Substitutions in an antibody Fv against an Alicyclobacillus winged helix-turn-helix regulator

The starting design is an antibody Fv that sits with both its heavy chain (HC) and light chain (LC) against a winged helix-turn-helix transcriptional regulator from Alicyclobacillus.

Target: MMAAKQTALSERQLDVLNCIKEHVQANGYPPTTREIGEILNMKSTSTVHQHLGRLRDKGYVDWIDGAPRTLRIVK

Starting design: VH: EVKLEESGGGLVQPGGSMKLSCAASGFDFEDYVMDWVRQSPEKGLEWVAEILTEEGDYATNYAESVKGRFTISRDDSRSVVYLQMNNLKPEDTGIYYCTGIYFFYWGQGTTLTVSS VL: DIVLTQSPASLAVSLGQRATISCRASESVTHRKLILLNWFQQKAGQPPKFLIYAASKLRSGVPARFSGSGSGTDFSLIIHPVEEDDTAVYFCQQILRLPLTFGGGTKLEIK

This is the structural model for those sequences.
């Protein structure tokens, strides 16, 4: 049995990842959750956090809980 | 243009009090953790305190050497972070920097001297 | 507390040559794939200036002659070629765990 895990991103998860990449490219540091929500027209930072959590589970980003300054793209 | 400007430093006797202010502009201040870092010849750069955002419930954390004596606070409507310093000691002498946006931006610093 | 030990305390390097500055952490500053080690430059009379995050990633606008490397507990800042403008004290910083800590600094002078 092949145990390969599919890690394809949804369109919204890809949007969040690209938002982070573009912000880092332009500014040299990642966007805040509020900035991600504003750029992608999301209604709450809770929704942004859900997408970030899924991106972390798939290995694209990481951070230290309670330390938002540590958010990084890792893949 | 991001700017951070500290004020409130000066000469104070041991046991005294002082309040530092840092006025911020050019960025969405309310979205970023803010820190105070001090510098002295004896100890170099020393992190003093942080204050999180509303999303982080404005939680605060302190270096052990200042815990119980210093209080960091912020006013998001005025884009200002403060450091209330009580029971000051000579070892608190140094240049106090306000810093934000993940330590990417620093003010010019304000000098505190605690001496008899 | 995570102690950051820099070496050397000072060095003098000829214009155009390579400067190598070491930072050693008392415990790993890596969390999974996060490497939480920064570098700063401080010129006389100025606040620290952010150079490098994640051990090796340059802040936008920092010249390509600056580079960083390392993982776990051993890190290096390399400046090549060294220019007159690089006269400064350089600091490493860890942001993995409170209290946040800085190295003691390394003074770079141009011969």
């Amino acid at each position: 049995m092949m145990a390969a895990k599919q890690t394809a991103l949804s369109e919204r998860q890809l949007d969040v990842l690209n938002c982070i990449k573009e912000h880092v490219q332009a500014n040299g540091y990642p966007p805040t959750t509020r900035e991600i929500g504003e750029i992608l027209n999301m209604k709450s930072t809770s929704t942004v956090h859900q997408h970030l959590g899924r991106l972390r589970d798939k290995g694209y980003v990481d951070w230290i809980d309670g330390a938002p300054r540590t958010l990084r793209i890792v893949k | 243009e991001v700017k951070l400007e500290e004020s409130g430093g000066g000469l104070v006797q041991p046991g005294g009090s002082m309040k530092l202010s840092c006025a911020a502009s050019g960025f969405d201040f309310e979205d970023y953790v803010m820190d105070w870092v001090r510098q002295s010849p004896e100890k170099g750069l020393e992190w003093v305190a942080e204050i999180l955002t509303e999303e982080g419930d404005y939680a605060t954390n302190y270096a052990e050497s200042v815990k119980g004596r210093f209080t960091i606070s912020r006013d998001d409507s005025r884009s200002v972070v403060y450091l209330q310093m009580n029971n000051l000691k000579p070892e608190d002498t140094g240049i106090y920097y306000c810093t934000g946006i993940y330590f990417f931006y620093w003010g010019q610093g304000t000098t505190l001297t605690v001496s008899s | 507390d995570i102690v950051l030990t820099q070496s050397p305390a000072s060095l003098a390097v000829s214009l155009g040559q390579r400067a190598t500055i070491s930072c050693r952490a008392s415990e790993s500053v890596t969390h999974r794939k996060l490497i939480l080690l920064n570098w700063f430059q401080q010129k006389a009379g100025q606040p620290p200036k952010f150079l490098i995050y994640a051990a090796s990633k340059l802040r936008s606008g920092v010249p390509a002659r600056f580079s960083g490397s390392g993982s776990g507990t051993d890190f290096s800042l390399i400046i090549h070629p060294v220019e007159e403008d690089d006269t400064a004290v350089y600091f490493c910083q860890q942001i993995l765990r409170l209290p946040l800590t800085f190295g003691g600094g390394t003074k770079l002078e141009i011969k």

Numbering runs sequentially along each chain and follows no antibody scheme. Binder residues carry HC or LC, and residues without a prefix belong to the target. Every structure and outcome here comes from computation, and none has been checked by experiment.

The heavy chain surrounds target Arg69, with HC Asp35 and HC Glu50 forming salt bridges while HC Val33, HC Tyr102 and HC Phe103 lie against it. CDR-H3 also covers Gly28 to Pro30, CDR-H1 meets Thr32 and Arg34, and HC Glu55 hydrogen bonds to Thr33 and His49. CDR-L1 rests on Asp62 to Ile64 and on Thr70, Arg72 and Val74. Each mutant is built on and compared with the incumbent, meaning the best design so far.

1. LC K33I puts a branched hydrocarbon in place of a CDR-L1 lysine that rests on Val74. The mutant ranks lower and is dropped. Isoleucine still reaches Val74, but LC Leu34 and LC Leu96 lose contact with Ile64. A hydrophobic partner looks natural for valine, so the cost may come from a shift in the surrounding loop.

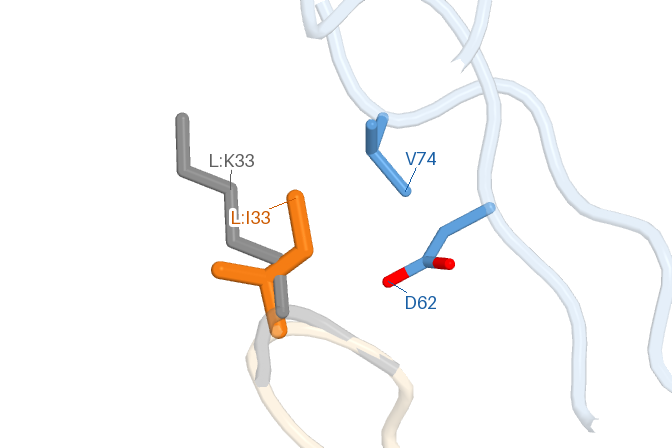
LC K33I near Asp62 and Val74, with the old side chain in gray, the new one in orange and target residues in blue. Each close-up shows one of several predicted models, with close polar atoms joined by dashes; the description keeps to bonds found in a majority of the models.

2. HC Y105I replaces a CDR-H3 tyrosine that only grazes Tyr29. Predicted affinity is lower, so the tyrosine stays. Isoleucine finds no lasting contact, and Arg69 loses its links to HC Asp35, HC Glu50 and HC Phe103 while gaining a backbone hydrogen bond from LC Ile95. The tyrosine may help position CDR-H3 despite touching so little of the target.

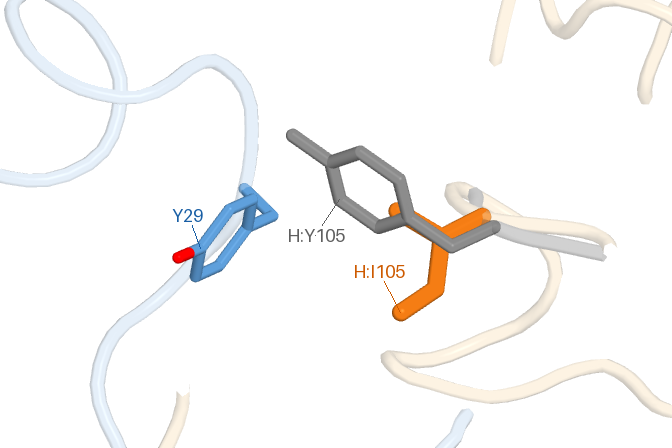
HC Y105I shown with target Tyr29.

3. LC H31Y enlarges a CDR-L1 ring that lies against Ile64. The ranking hardly moves, and the incumbent stands. Tyrosine takes over the same contact. Elsewhere HC Asp28 gains a salt bridge with Arg34, but HC Tyr32 loses its hydrogen bond to Glu35 and LC Leu96 leaves Ile64. Either ring seems adequate here.

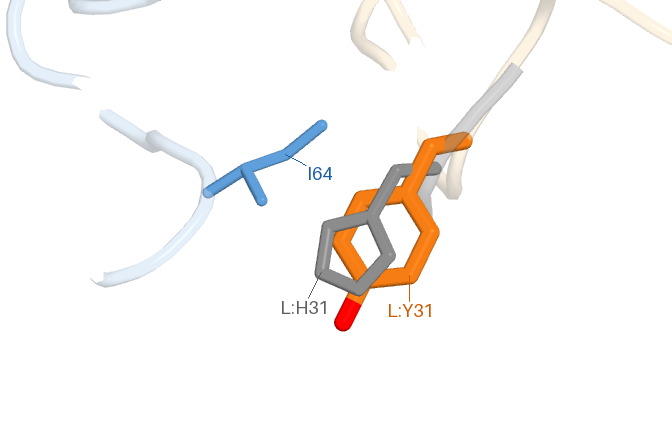
LC H31Y beside target Ile64.

4. HC F103N trades a CDR-H3 phenyl ring in contact with Arg69 for a small amide. Predicted binding is about the same, and the substitution is not kept. Asparagine makes no stable contact, and the Arg69 salt bridges disappear. In possible compensation, HC Tyr102 reaches Pro68 and LC Ile95 makes a backbone hydrogen bond to Arg69. Losing those bridges therefore probably does not explain mutant 2 by itself.

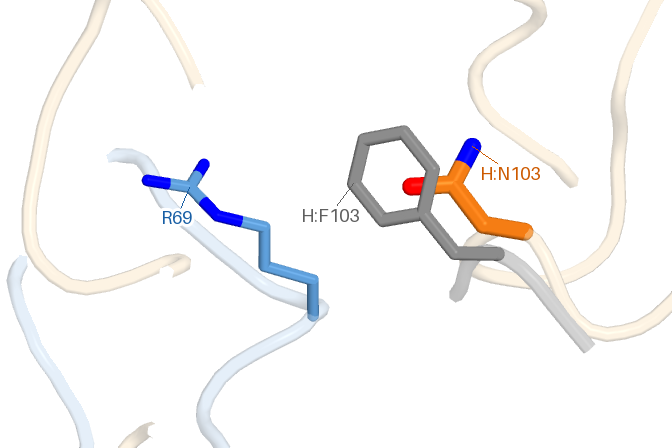
HC F103N shown with target Arg69.

5. HC F104Y adds a hydroxyl to the CDR-H3 ring covering Gly28 and Tyr29. This mutant ranks about level with the incumbent, which stays. The ring keeps its contacts and gains a hydrogen bond to the Gly28 backbone, while HC Tyr32 loses its bond to Glu35. A new hydrogen bond may yield little because its partners must first give up water.

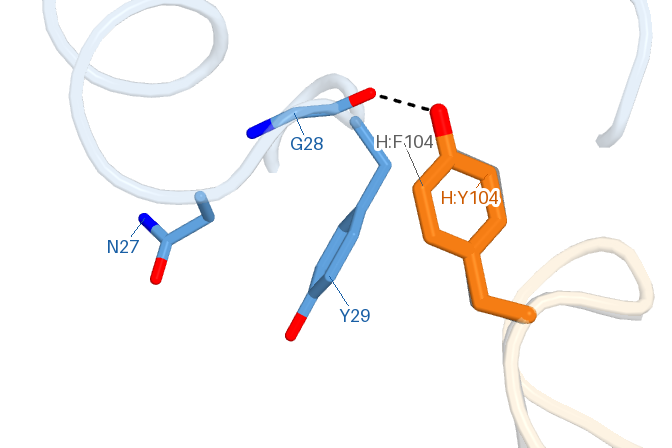
HC F104Y with target Asn27, Gly28 and Tyr29.

6. HC G56Y installs a large side chain at a CDR-H2 glycine that has no consistent contact with the target. It is predicted to strengthen binding and becomes part of the incumbent. The tyrosine lies against Gly66 and Pro68, and HC Val33 now touches Pro68 too. Aromatic rings sit well on proline, so the gain plausibly comes from covering unused surface.

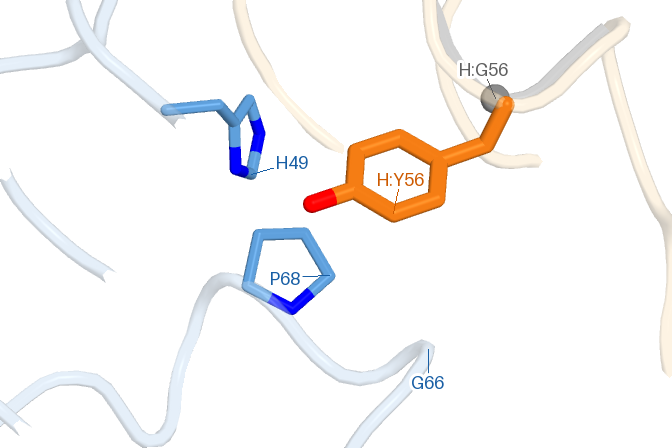
HC G56Y with target His49, Gly66 and Pro68.

7. HC F104W and LC L100V come together, enlarging the ring on Gly28 and Tyr29 and shortening a CDR-L3 leucine that brushes Arg69. The pair is predicted to bind worse and is discarded. Both new residues keep roughly the old contacts, while HC Tyr56 slips off Gly66. That small change does not clearly explain the result, and neither substitution can be singled out.

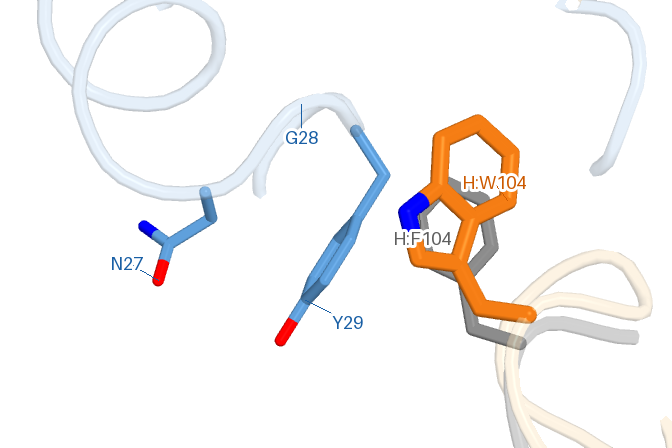
HC F104W with target Asn27, Gly28 and Tyr29.

8. HC D31Y and HC Y32N alter neighbors in CDR-H1. The aspartate touches Thr32 and forms a salt bridge with Arg34, and the tyrosine leans on Thr32. Predicted affinity is essentially unchanged, so neither is kept. HC Tyr31 gives up the bridge but spreads over Thr32, Arg34, Glu35 and Glu38, while HC Asn32 only skims Thr32. The new ring may make up for the one removed next door.

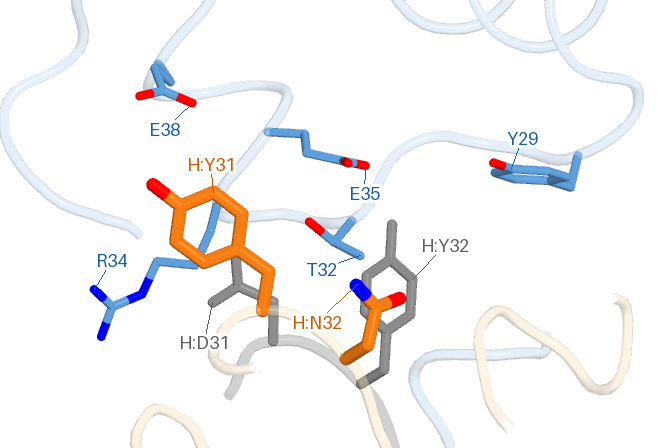
HC D31Y and HC Y32N with target Tyr29, Thr32, Arg34, Glu35 and Glu38.

9. HC Y102D replaces the ring that spans Tyr29, Pro30 and Arg69, and LC L34I reshapes the leucine set among Asp62, Trp63, Ile64 and Arg72. The mutant ranks far lower and is rejected. Aspartate retains only Arg69, and isoleucine no longer reaches Ile64. Lost nonpolar contact on both chains is a likely cause, though the share of each is unknown.

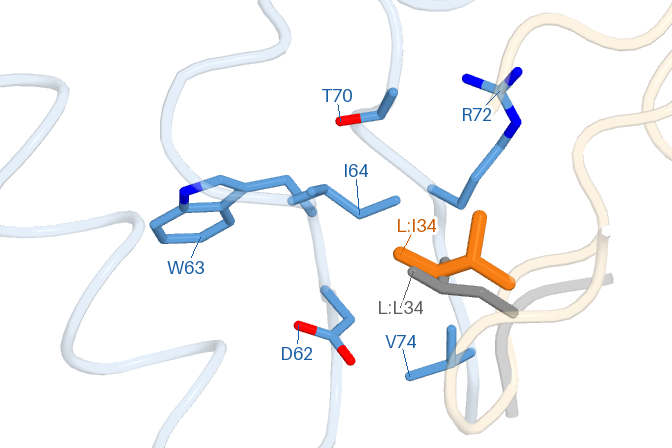
LC L34I with target Asp62, Trp63, Ile64, Thr70, Arg72 and Val74.

10. HC F104Y returns at the ring on Gly28 and Tyr29, now with LC Y53L at a framework tyrosine touching Arg72. The combination is predicted to bind better, and both are carried forward. HC Tyr104 hydrogen bonds to the Gly28 backbone, and LC Leu53 keeps the Arg72 contact. HC Glu55 also settles against Thr33, and LC Ile95 against Thr70, suggesting a closer overall fit. HC F104Y alone is neutral in an earlier background and LC Y53L is untested alone, so the credit belongs to the pair.

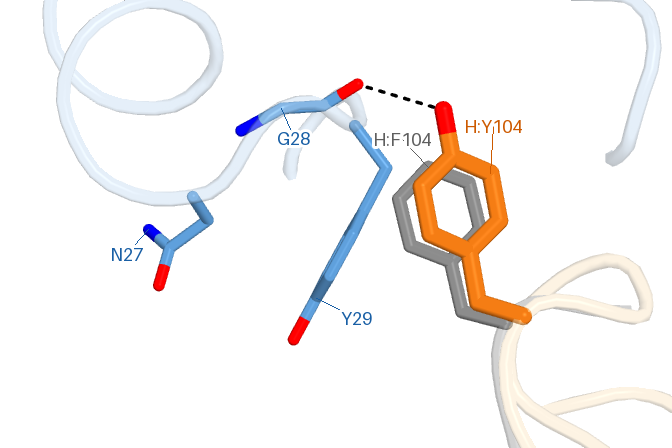
HC F104Y alongside target Asn27, Gly28 and Tyr29.

11. LC H31Y is tried on the updated incumbent, where the histidine still meets Ile64. Again there is no real change in predicted binding, and histidine stays. Tyrosine holds Ile64, but LC Leu34 and LC Leu96 lose it, so the larger ring seems mainly to redistribute contact.

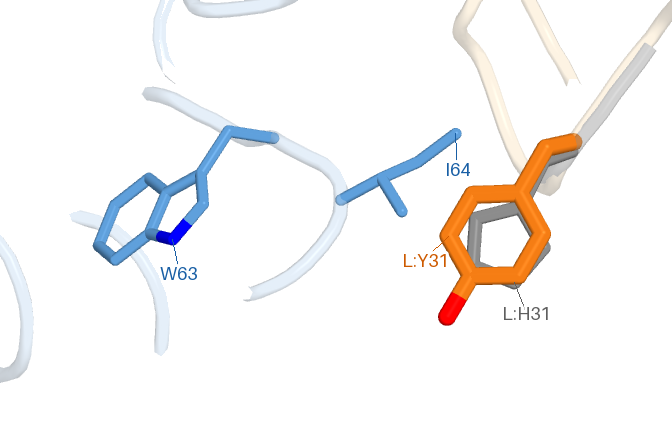
LC H31Y with target Trp63 and Ile64.

12. LC L34Y puts an aromatic ring where leucine contacts Asp62, Trp63, Ile64 and Arg72. Predicted affinity is far lower, and leucine is retained. Tyrosine touches only Arg72, while LC Lys33 leaves Val74 and LC Leu36 leaves Ile64. New hydrogen bonding from LC His31 to Arg72 does not rescue it. The ring probably fits this site poorly and displaces the loop.

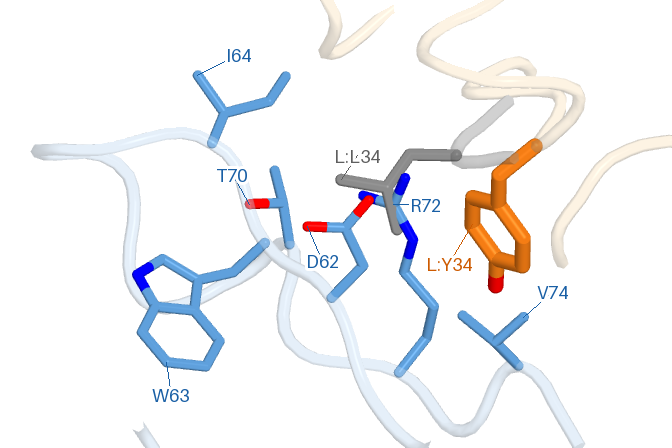
LC L34Y with target Asp62, Trp63, Ile64, Thr70, Arg72 and Val74.

13. LC L34Q swaps the same leucine, with the same partners, for a polar residue of similar size. This is predicted to weaken binding greatly and is not kept. Glutamine hydrogen bonds to the Asp62 backbone and still meets Arg72, but loses Trp63 and Ile64. Taken with the tyrosine result, this suggests that the site needs both the shape and the nonpolar character of leucine.

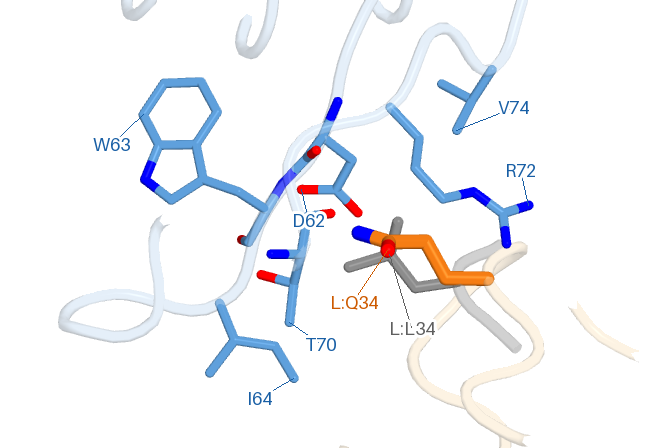
LC L34Q with target Asp62, Trp63, Ile64, Thr70, Arg72 and Val74.

14. HC Y102R brings a positive charge to the position contacting Tyr29, Pro30 and Arg69. It ranks lower, leaving the incumbent in place. Arginine hydrogen bonds to the backbone of Pro30, Pro68 and Arg69, but abandons Tyr29 and comes close to the like charge of Arg72. Repulsion may contribute, and since aspartate here also loses Tyr29, the aromatic contact probably matters.

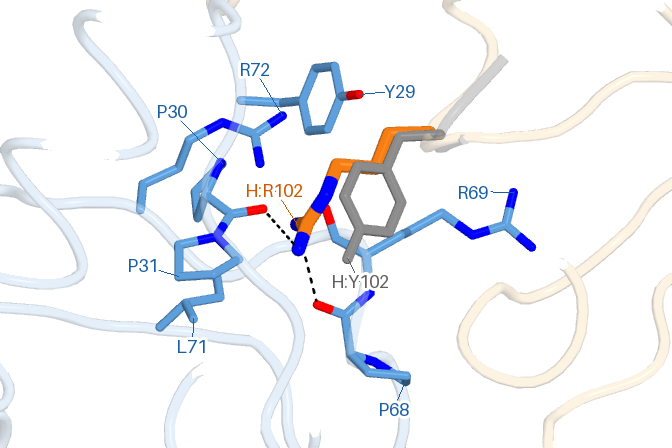
HC Y102R with target Tyr29, Pro30, Pro31, Pro68, Arg69, Leu71 and Arg72.

15. HC Y32G removes the CDR-H1 side chain resting on Thr32. The mutant is predicted to bind far worse and is dropped. Glycine has no lasting contact, the Arg69 salt bridges are lost, and CDR-H3 contacts shift. Asparagine is tolerated here in mutant 8, alongside a new neighboring tyrosine, so the trouble may be a loop left both flexible and without supporting bulk.

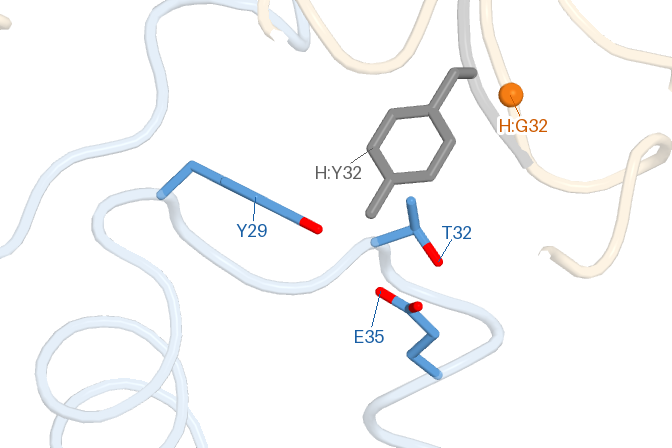
HC Y32G with target Tyr29, Thr32 and Glu35.

16. HC T53S trims a methyl group from a CDR-H2 threonine with no regular target contact. The mutant ranks higher and becomes the incumbent. Serine does not engage the target either, and HC Val33 simply moves from Pro68 to Arg69. An indirect effect on loop shape is possible, but the contacts do not explain the gain.

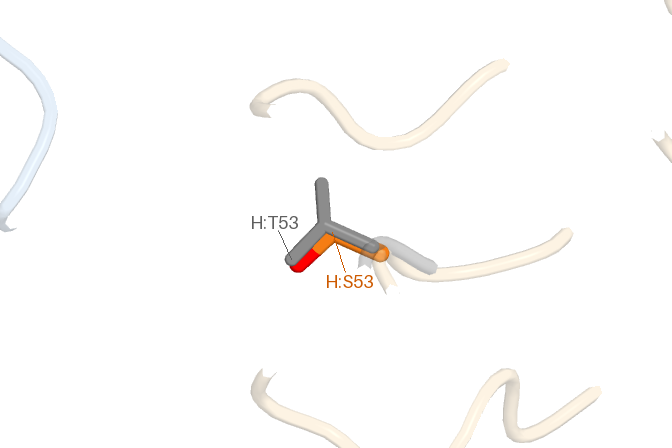
HC T53S, with no target residue near enough to be drawn.

17. HC D57G removes a CDR-H2 carboxylate that also stands clear of the target. Predicted affinity stays about where it is, and aspartate remains. Glycine adds no contact, which suggests that this side chain contributes little to the interface.

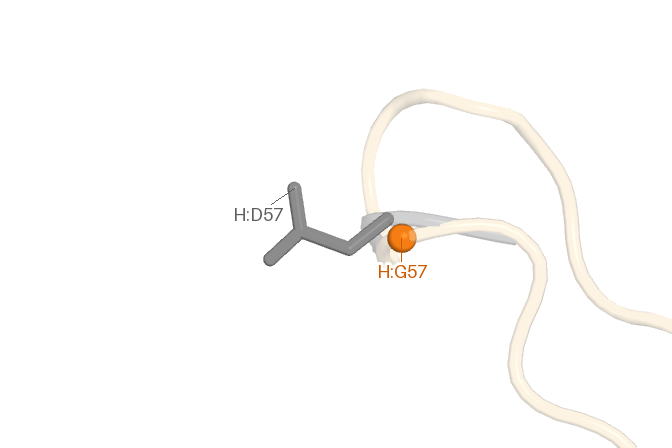
HC D57G, with no target residue within drawing range.

The best design overall is mutant 16, which carries HC T53S, HC G56Y, HC F104Y and LC Y53L. It ranks far higher than the starting design, and its interface is predicted with confidence.

Final design: VH: EVKLEESGGGLVQPGGSMKLSCAASGFDFEDYVMDWVRQSPEKGLEWVAEILSEEYDYATNYAESVKGRFTISRDDSRSVVYLQMNNLKPEDTGIYYCTGIYFYYWGQGTTLTVSS VL: DIVLTQSPASLAVSLGQRATISCRASESVTHRKLILLNWFQQKAGQPPKFLILAASKLRSGVPARFSGSGSGTDFSLIIHPVEEDDTAVYFCQQILRLPLTFGGGTKLEIK

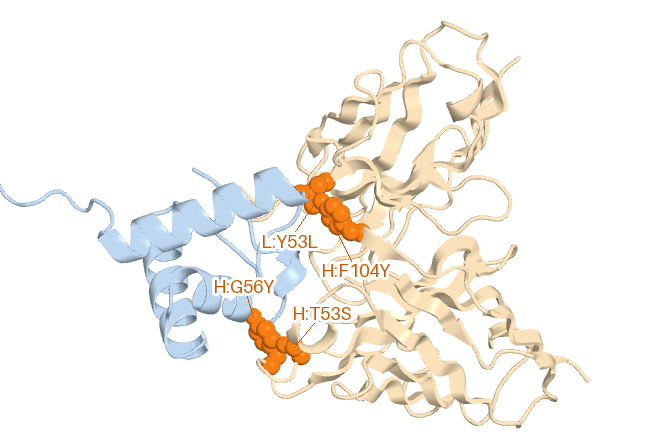
The final complex, with the target in pale blue, the binder in pale orange and side chains that differ from the start as orange spheres.

Against this target, the predictions favor well-fitted nonpolar and aromatic contacts. The clearest are LC Leu34 against Asp62 to Ile64 and Arg72, HC Tyr102 across Tyr29, Pro30 and Arg69, and a CDR-H1 tyrosine at Thr32. They also favor a tyrosine at HC 56 to cover Pro68, HC Tyr104 together with LC Leu53, and serine at HC 53 for reasons that remain unclear. HC Asp35 and HC Glu50 complement Arg69 in the best design, although those salt bridges can be lost without a predicted penalty. There appears to be some latitude at LC 31, HC 57 and HC 103.

The predictions argue against a bulky or polar replacement at LC 34, a charge at HC 102, glycine at HC 32, and isoleucine at LC 33 or HC 105. Above all, they disfavor trading away close nonpolar contact with Tyr29 or Trp63 for extra hydrogen bonds.